# Redesigning a nanobody against a HigA-family antidote protein

The target is an addiction module antidote protein of the HigA family, from Pseudomonadota.

Target sequence: MAILREALNGMNFDDVALAGELPPVTPGEVLREEFLAPLHMSARALARDINVPPNRITDILNGDRGITAQTALKLAGRFGTSALFWMNLQVAYDLAMAEHEITHAA

Starting nanobody, numbered sequentially along the chain: QVQLQESGGGLVQPGGSLRLSCAASGDVSSIALMGWYRQSPGKQRELVATILSDGITDHVYSVKGRFTISRENAKNAWYLQMNSLKPEDTGVYYCHAYLRSRESSWGQGTQVTVSS

Co-folded model of the target and the binder:
């Protein structure tokens, strides 16, 4: 059983931190920490601005939903980033989680 | 815990260049994201560019092609090369680090003024 979202949700990040390794940053953390928090923007306001359901944004922020290409295009339009930035974050995260699962599947 | 110190700001004419530096001390290896932000007079703070620990970068459209974020690991320093400066680039520039420990840190800011 190895979907990335379930692997992330099943990991104990406190244990990783105690061992001196930190978990990979999720795309939702980037959205929250580099965009929403510094700009004083709520998840609800973002959802309204890009015309998506509020739970789409909150699920991404909580790590329960990945960023799709359609969402990446909407975020790029709102924040002035490239859409590829968001897709690269998602791919890098997915690969890191898959590598972790493969390494610890034994 | 990370402390950040910006430098390199100043007064420059339109079309000129500046290089901002952000020197980090403390637990630098825990930095997951670094960003440059600016606050223009009468406006809210905005992202300018970001770089992740794995080297992924992005620049907002208003500065793409003119500004470049970079990192020098040997010096624990991040840079913002700003070319073709315009009066609208005037503001206080801040570096910001998000740590894998879920803490963040801001520098104190450096003033950039673009005027003739």
């Amino acid at each position: 059983m190895a979907i990335l979202r379930e692997a992330l949700n099943g990991m104990n990040f406190d244990d990783v931190a105690l061992a001196g390794e930190l978990p990979p940053v999720t795309p939702g953390e980037v959205l929250r920490e580099e965009f929403l928090a510094p700009l004083h923007m709520s998840a609800r306001a973002l959802a309204r601005d890009i015309n998506v359901p509020p739970n789409r944004i909150t699920d991404i922020l909580n790590g329960d939903r990945g960023i799709t290409a359609q969402t990446a295009l909407k975020l790029a339009g709102r924040f002035g980033t490239s859409a590829l930035f968001w897709m690269n974050l998602q791919v890098a995260y997915d690969l890191a989680m898959a590598e972790h699962e493969i390494t610890h599947a034994a | 815990q990370v402390q950040l110190q910006e430098s390199g700001g100043g007064l420059v004419q339109p079309g000129g260049s500046l290089r901002l530096s952000c020197a980090a001390s403390g637990d630098v290896s825990s930095i997951a994201l670094m960003g440059w932000y600016r606050q223009s007079p009468g406006k809210q703070r905005e992202l300018v560019a970001t770089i992740l620990s794995d080297g992924i970068t992005d620049h907002v459209y208003s500065v793409k092609g003119r500004f470049t974020i970079s990192r020098e690991n040997a010096k624990n320093a991040w840079y913002l090369q700003m070319n073709s400066l315009k009066p609208e680039d005037t503001g206080v520039y801040y570096c910001h680090a998000y740590l894998r420990s879920r803490e963040s840190s801001w520098g104190q800011g450096t003033q950039v003024t673009v005027s003739s």

Every structure and every outcome described here is computed by a structure prediction model, and none has been tested in the laboratory.

## 1. S104N

The first mutation swaps a small polar residue in CDR3 for a larger one, with the starting design as the baseline. The variant is predicted to bind worse. Ser104 makes no lasting contact with the target, whereas Asn104 forms a hydrogen bond to the target's Glu33. Elsewhere, though, the binder's Arg100 loses its hydrogen bond to the backbone of target Pro23, and Trp106 in the framework no longer packs against Pro38. The new bond probably does not make up for those two losses. The baseline stays the starting design.

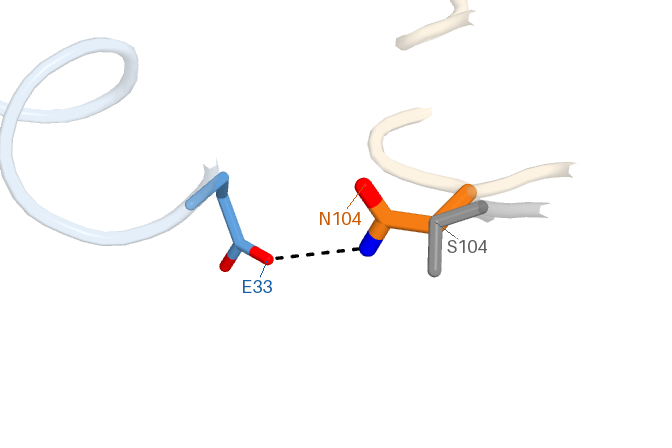
Close-up of S104N, with the old side chain in gray, the new one in orange and target residue Glu33 in blue. These views use one predicted model apiece and draw its polar contacts as dashes; a bond that most other predictions lack is treated as absent in the text.

## 2. L52G/Y98S/S101G

This variant trims three side chains at once: Leu52 in CDR2, and Tyr98 and Ser101 in CDR3. Computed binding goes down sharply. In the baseline, Leu52 packs on the target's Leu89, while Tyr98 hydrogen-bonds to Glu29 and lies against Glu33. Ser101 has no steady partner. With all three changed, the model no longer places the complex with confidence, so there are no new contacts to compare. The loss of nonpolar surface at 52 and of the large aromatic ring at 98 may both contribute, but the variant cannot separate them. The baseline is unchanged.

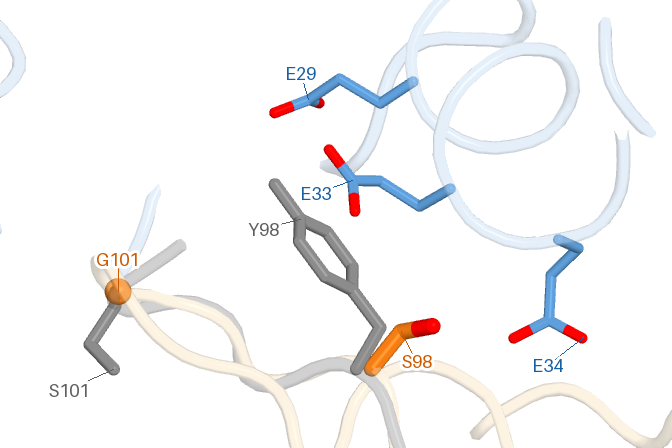
Close-up of Y98S and S101G, laid onto the earlier design's pose, with target residues Glu29, Glu33 and Glu34.

## 3. T57P/Y98S

Here Y98S returns, now paired with T57P in CDR2. The variant is far inferior by the score. Thr57 only grazes the target's Phe85, so little direct contact is at stake there, although proline can restrict a loop's backbone. Tyr98 has more to lose: its hydrogen bond to Glu29 and its packing on Glu33. The modelled complex is again too uncertain to interpret. A small serine in place of a large side chain is a plausible cause, but T57P could be equally responsible. The baseline remains the starting design.

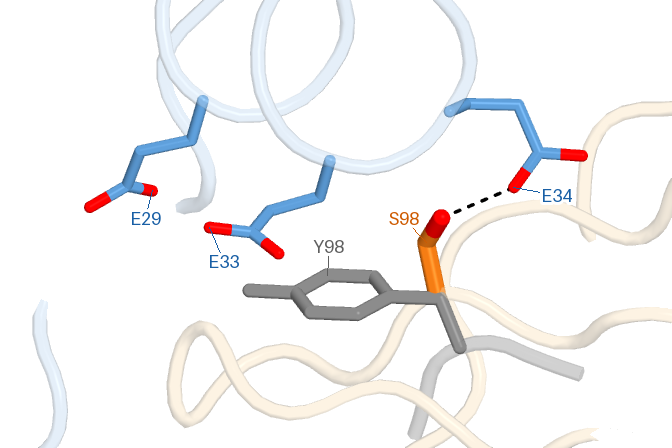
Close-up of Y98S, with target residues Glu29, Glu33 and Glu34.

## 4. A32E/D58E/Y98L

Three loops change together: CDR1 gains an acid at 32, CDR2 exchanges one acid for a longer one at 58, and CDR3 replaces tyrosine with leucine at 98. The variant is predicted to bind better. Glu32 packs on the target's Val25, which Ala32 hardly reached. Glu58 keeps the hydrogen bonds of Asp58 to the side chain and backbone of Ser82, keeps its packing on Thr81 and Phe85, and adds contact with Ser82 itself. Leu98 gives up the tyrosine's hydrogen bond to Glu29 but packs on both Glu33 and Glu34.

Nearby, the binder's Arg100 gains a hydrogen bond to the backbone of Leu22 and packing on Pro24, and Arg102 gains one to the backbone of Pro23. Ile56 loses its packing on Phe85. The extra arginine bonds may account for much of the gain, though no single mutation can claim it. All three are carried forward into the new baseline.

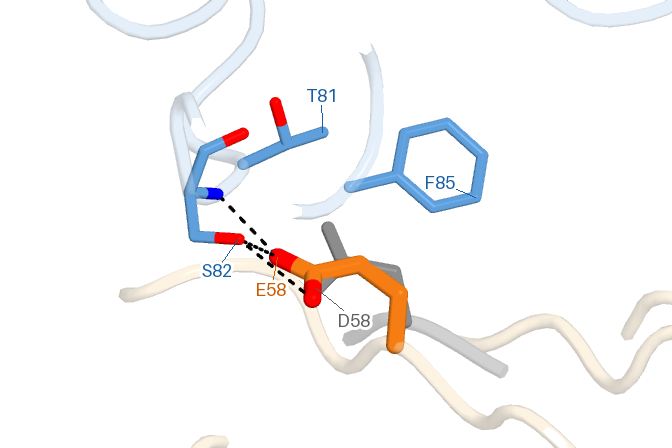
Close-up of D58E, with target residues Thr81, Ser82 and Phe85.

## 5. I56M/S104N

S104N appears again, this time on the new baseline and alongside I56M in CDR2. The variant is superior by the score. Ile56 has only a marginal contact with the target's Asn88, while Met56 packs on Phe85, Asn88 and Leu89. Asn104 once more hydrogen-bonds to Glu33. The cost is small: Glu58 no longer packs on Ser82, though its hydrogen bonds there persist, and Leu98 no longer packs on Glu34. Methionine's long, flexible, nonpolar side chain plausibly suits the Phe85 and Leu89 surface. The pairing leaves open whether Asn104 helps in this context. Both mutations join the baseline.

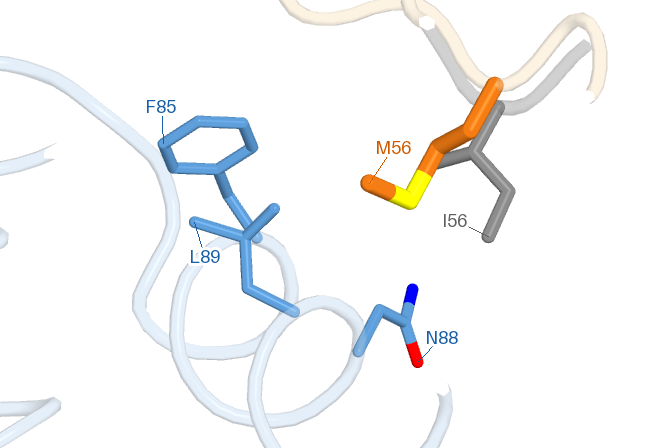
Close-up of I56M, with target residues Phe85, Asn88 and Leu89.

## 6. S101G

Only Ser101 in CDR3 changes, losing its side chain. The mutation is expected to reduce affinity greatly. Ser101 itself barely meets the target's Leu22, so its own contact cannot explain a drop of this size. The neighbours are more telling: Arg100 loses its hydrogen bonds to the backbones of Leu22 and Pro23, and Arg102 loses its bond to the backbone of Pro23. One new contact, Tyr61 of the binder against Thr81, does not offset this. Glycine is the most flexible residue, and it may let the loop drift so that both arginines lose their hold. The baseline keeps Ser101.

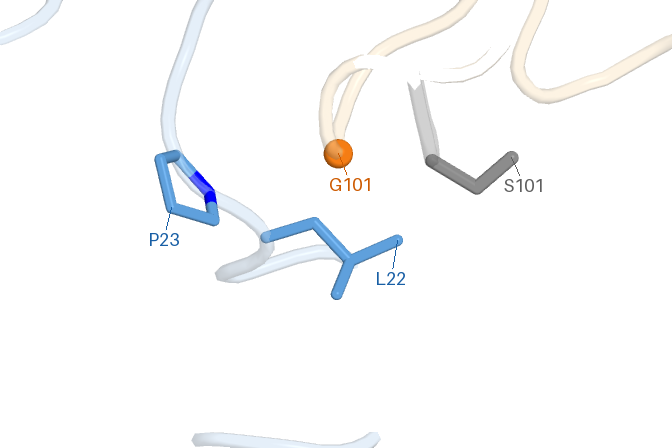
Close-up of S101G, with target residues Leu22 and Pro23.

## 7. L33R/E58L/S101L

This variant puts a positive charge at 33 in CDR1 and leucines at 58 in CDR2 and 101 in CDR3. It is predicted to impair binding severely. In the baseline, Leu33 packs on the target's Val30 and Glu34, and Glu58 hydrogen-bonds to Ser82 while packing on Thr81 and Phe85. Ser101 hardly contributes directly. No reliable arrangement of the complex emerges after the changes. Leucine cannot form the side-chain hydrogen bonds that Glu58 makes, which is one likely cost, but the three effects are not separable. The baseline stands.

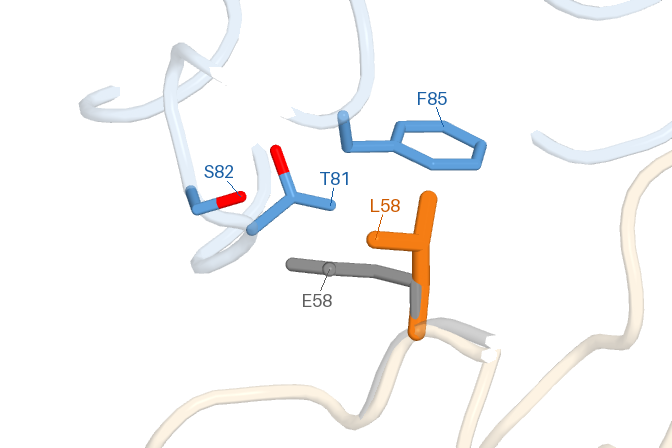
Close-up of E58L, laid onto the earlier design's pose, with target residues Thr81, Ser82 and Phe85.

## 8. M56S/L98F/N104S

Two positions from the baseline are made small and polar, at 56 and 104, while Leu98 becomes phenylalanine. Computed binding goes down. Phe98 actually touches more of the target than Leu98 does, reaching Val25 and Glu29 as well as Glu33. Against that, Ser56 loses all of methionine's packing on Phe85, Asn88 and Leu89, and Ser104 loses the hydrogen bond to Glu33. Gln44 also lets go of Leu39, and Arg100 of Pro24. The lost nonpolar contact at 56 probably outweighs what the ring gains, though L98F is never tested alone. The baseline does not change.

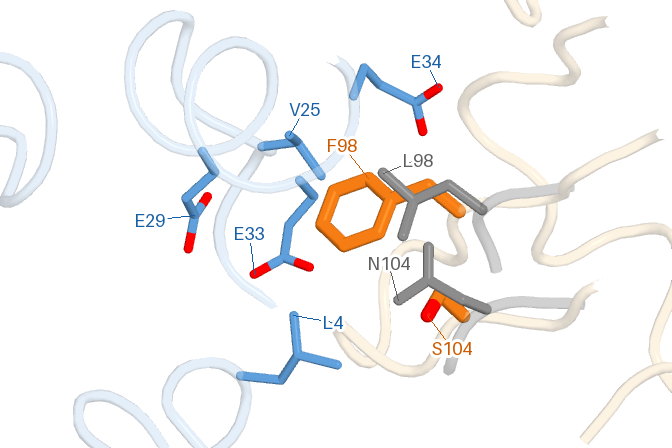
Close-up of L98F and N104S, with target residues Leu4, Val25, Glu29, Glu33 and Glu34.

## 9. E32D/E58Y

Glu32 in CDR1 is shortened to aspartate, and Glu58 in CDR2 becomes a bulky aromatic. The variant is predicted to bind far worse. The baseline's Glu32 packs on the target's Val25, and Glu58 holds Ser82 through hydrogen bonds to its side chain and backbone, with packing on Thr81 and Phe85. The model gives no dependable pose for the new side chains. Tyrosine is larger than glutamate and carries no negative charge, so it may not fit the same role beside Ser82. The shorter acid at 32 could also matter. Neither mutation is kept.

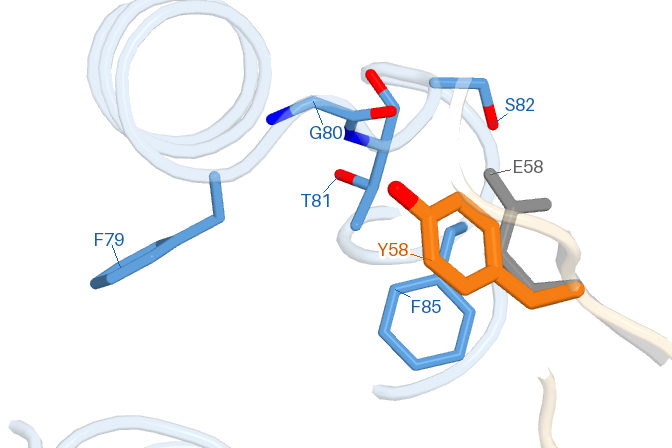
Close-up of E58Y, laid onto the earlier design's pose, with target residues Phe79, Gly80, Thr81, Ser82 and Phe85.

## 10. M56Y/R100L/S101I

One mutation falls in CDR2 and two are adjacent in CDR3. This variant is far inferior by the score. Arg100 hydrogen-bonds to the backbones of the target's Leu22 and Pro23 and packs along Leu22, Pro23 and Pro24. Met56 covers Phe85, Asn88 and Leu89. Once all three are replaced, the predicted complex cannot be trusted in detail. Leucine has no polar group with which to replace arginine's hydrogen bonds, a reasonable partial explanation, but the changes at 56 and 101 are confounded with it. The baseline is retained.

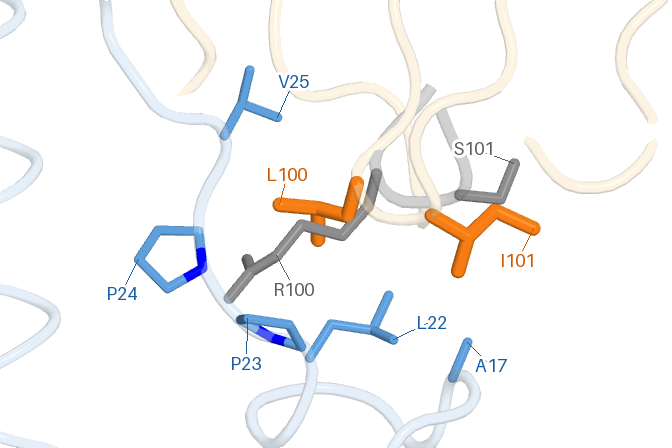
Close-up of R100L and S101I, with target residues Ala17, Leu22, Pro23, Pro24 and Val25.

## 11. M34I

A single mutation in CDR1 exchanges one nonpolar side chain for a more compact, branched one. It is expected to enhance affinity. Met34 has no steady contact with the target, and Ile34 only skims Glu34. The one other recorded change is that the binder's Thr50 now packs on Glu34. The benefit is therefore probably indirect, perhaps through the shape of the binder around Thr50, but the contacts do not settle it. Ile34 enters the baseline.

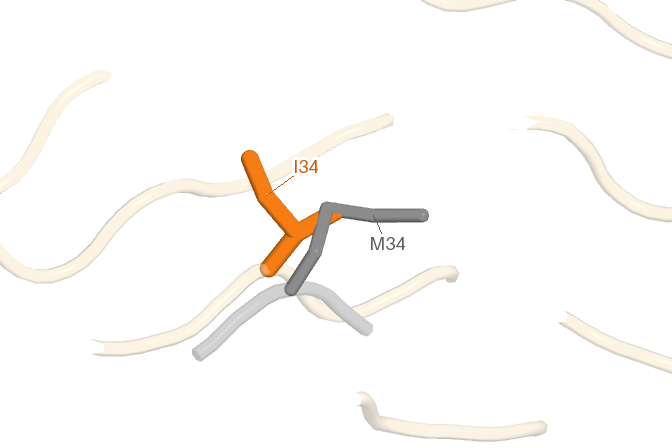
Close-up of M34I, where no target residue is close enough to be drawn.

## 12. L33F/R102Y

Leu33 in CDR1 becomes larger and aromatic, and Arg102 in CDR3 gives up its charge. Computed binding falls steeply. Arg102 makes a salt bridge with the target's Glu29, hydrogen-bonds to the backbones of Pro23 and Pro24, and packs on Val25 and Glu29. Leu33 sits against Val30 and Glu34. No confident placement survives the double change. Tyrosine cannot form a salt bridge with Glu29, which is a likely loss, though the bulkier Phe33 may add to it. The baseline holds.

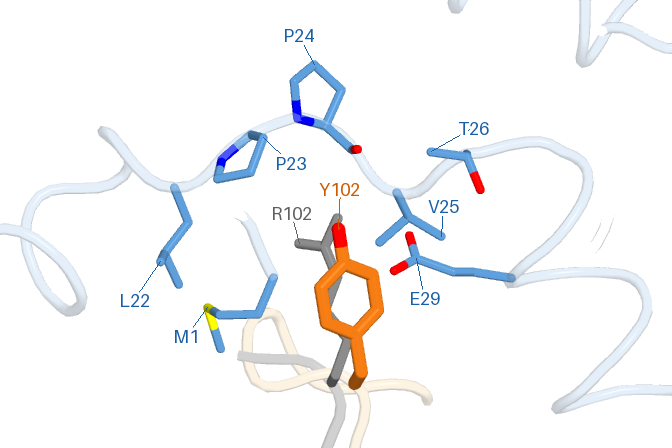
Close-up of R102Y, laid onto the earlier design's pose, with target residues Met1, Leu22, Pro23, Pro24, Val25, Thr26 and Glu29.

## 13. T50H

Thr50, in CDR2, becomes histidine. The mutation is predicted to impair binding severely. Thr50 hydrogen-bonds to the target's Glu34 and packs on Glu34 and Phe85. His50 keeps the bond and the contact with Glu34 but trades Phe85 for Phe35. Around it, Tyr37 and His96 of the binder gain hydrogen bonds to Glu34, Glu58 packs on Ser82, and Tyr37 loses its packing on Glu34. By count this looks like a fair exchange, so the contacts do not explain the size of the drop. Histidine's greater bulk may strain the site. Thr50 stays in the baseline.

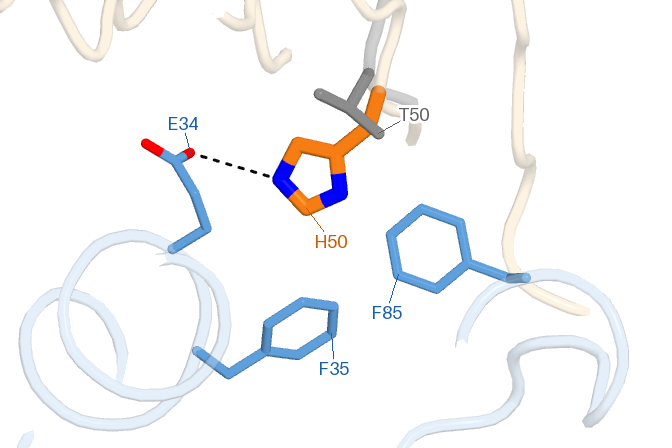
Close-up of T50H, with target residues Glu34, Phe35 and Phe85.

## 14. R100N/S101G

Both mutations lie side by side in CDR3. The variant is predicted to bind much worse. Arg100 supplies hydrogen bonds to the backbones of the target's Leu22 and Pro23, plus packing on Leu22 and Pro24; Ser101 only brushes Leu22. The model offers no firm pose for the pair. S101G was already strongly unfavorable by itself, so it could account for the result alone. Asparagine is shorter than arginine and may not reach as far, but this variant cannot show that. The baseline is unaltered.

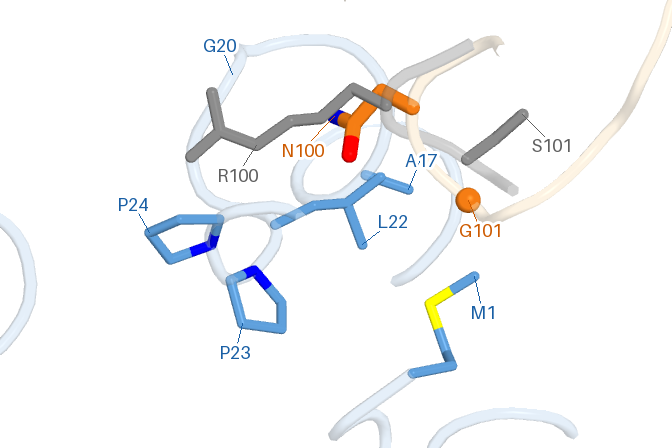
Close-up of R100N and S101G, laid onto the earlier design's pose, with target residues Met1, Ala17, Gly20, Leu22, Pro23 and Pro24.

## 15. E58N/R102W

One mutation removes a negative charge in CDR2, the other a positive charge in CDR3. The variant is far inferior by the score. Glu58 anchors to Ser82 and packs on Thr81 and Phe85, while Arg102 pairs with Glu29 and bonds to the backbones of Pro23 and Pro24. The predicted complex loses its definition when both change. Tryptophan is uncharged and cannot replace the salt bridge, a probable contributor, with E58N possibly adding its own cost. Neither is carried forward.

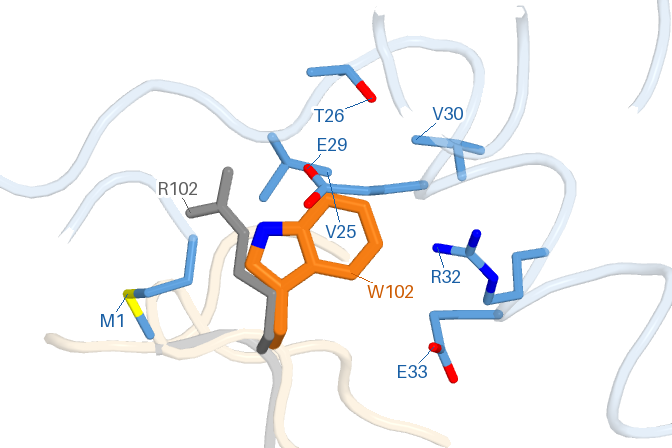
Close-up of R102W, laid onto the earlier design's pose, with target residues Met1, Val25, Thr26, Glu29, Val30, Arg32 and Glu33.

## 16. T50K

Thr50 changes again, now to a long, positively charged lysine. Computed binding goes down by a large margin. On charge alone, lysine might seem a good partner for the target's Glu34, which Thr50 already contacts through a hydrogen bond and packing. Yet the model finds no secure arrangement for it. The space shared with Glu34 and Phe85 is probably too tight for a long side chain. The baseline keeps threonine.

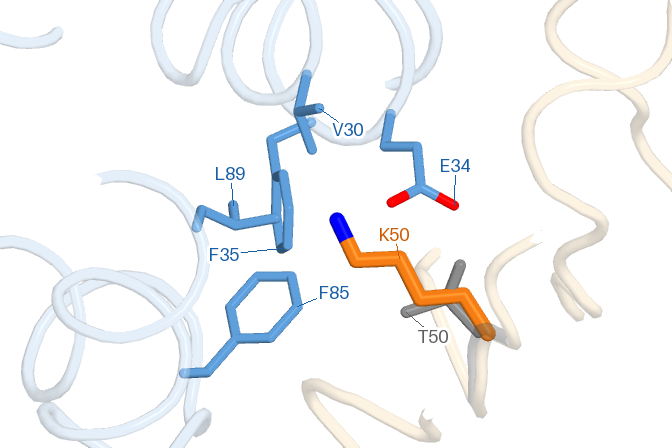
Close-up of T50K, laid onto the earlier design's pose, with target residues Val30, Glu34, Phe35, Phe85 and Leu89.

## 17. R102V

Arg102 is replaced by a short, nonpolar valine, with nothing else altered. The mutation is expected to reduce affinity drastically. It removes the salt bridge with the target's Glu29 and the side-chain hydrogen bonds to the backbones of Pro23 and Pro24, and the complex is no longer modelled with confidence. Since valine has neither charge nor hydrogen-bonding groups, the loss of these polar interactions is the likely cause. Here the effect belongs to position 102 alone. Arg102 remains in the baseline.

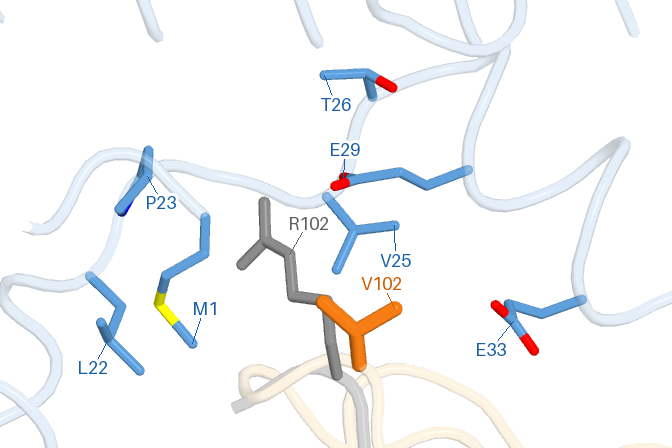
Close-up of R102V, laid onto the earlier design's pose, with target residues Met1, Leu22, Pro23, Val25, Thr26, Glu29 and Glu33.

## 18. L33A/T50N

Leu33 is cut back to alanine and Thr50 becomes asparagine. The variant is predicted to bind far worse. Leu33 packs on the target's Val30 and Glu34, and Thr50 bonds to Glu34 and packs on Glu34 and Phe85, so the two changes strike neighbouring parts of the same surface. No dependable pose results. Alanine offers much less nonpolar surface than leucine, which probably hurts, but the share due to T50N is unknown. The baseline is unchanged.

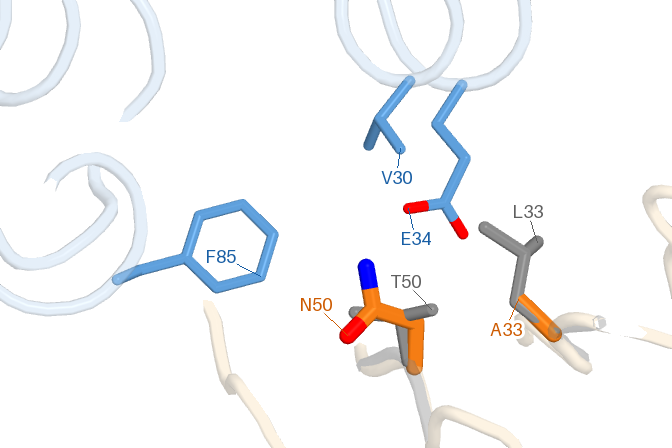
Close-up of T50N and L33A, laid onto the earlier design's pose, with target residues Val30, Glu34 and Phe85.

## The final design

The best design is the variant from M34I, which carries A32E/M34I/I56M/D58E/Y98L/S104N relative to the start. It is predicted to bind far better than the starting nanobody, and its modelled interface is confident.

Final design: QVQLQESGGGLVQPGGSLRLSCAASGDVSSIELIGWYRQSPGKQRELVATILSDGMTEHVYSVKGRFTISRENAKNAWYLQMNSLKPEDTGVYYCHALLRSRENSWGQGTQVTVSS

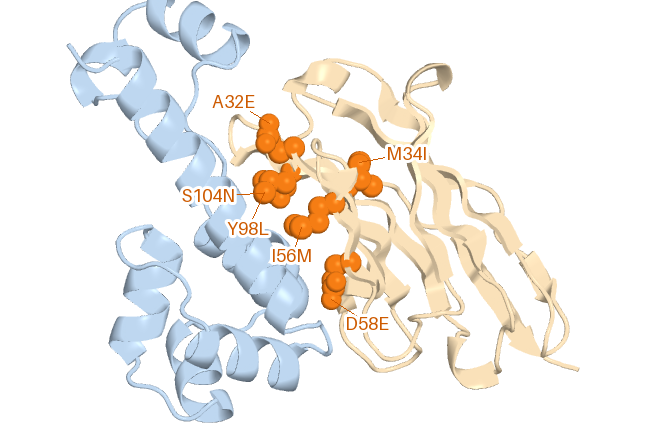
The whole final complex, with the target in pale blue, the binder in pale orange, and the side chains that differ from the start as orange spheres.

## What this target wants from a binder

The predictions favor a positive charge facing the target's Glu29. Arg102 fills that role and also bonds to the backbones of Pro23 and Pro24; valine alone is strongly unfavorable there, and tyrosine and tryptophan fail in combinations. Arg100 appears to help hold the same loop at Leu22 and Pro23, though its replacements were tested only alongside changes at 101. Ser101 touches little but should stay: glycine alone is costly, and leucine and isoleucine fare badly in company.

Near Glu34 and Phe85, position 50 favors the small, polar threonine. Histidine and lysine each fail alone, so neither extra bulk nor a positive charge is a safe choice there. Leu33, against Val30 and Glu34, looks best left as a mid-sized nonpolar residue, but arginine, phenylalanine and alanine were all tried with other mutations.

At 56, a flexible nonpolar side chain such as methionine seems to suit Phe85 and Leu89, whereas serine and tyrosine appear only in losing combinations. At 58, an acid that can bond to Ser82 is favored, and glutamate is part of the best design; leucine, tyrosine and asparagine all accompany large losses, never alone. At 98, leucine belongs to a winning combination and serine to two losing ones, while phenylalanine remains unresolved.

Asn104 is a lesson in context: unfavorable alone in the starting design, it sits in the best one beside Met56. Ile34 shows that a residue with almost no target contact can still improve the prediction. What to avoid, above all, is giving up Arg102's charge, loosening the loop at Ser101, or crowding Thr50.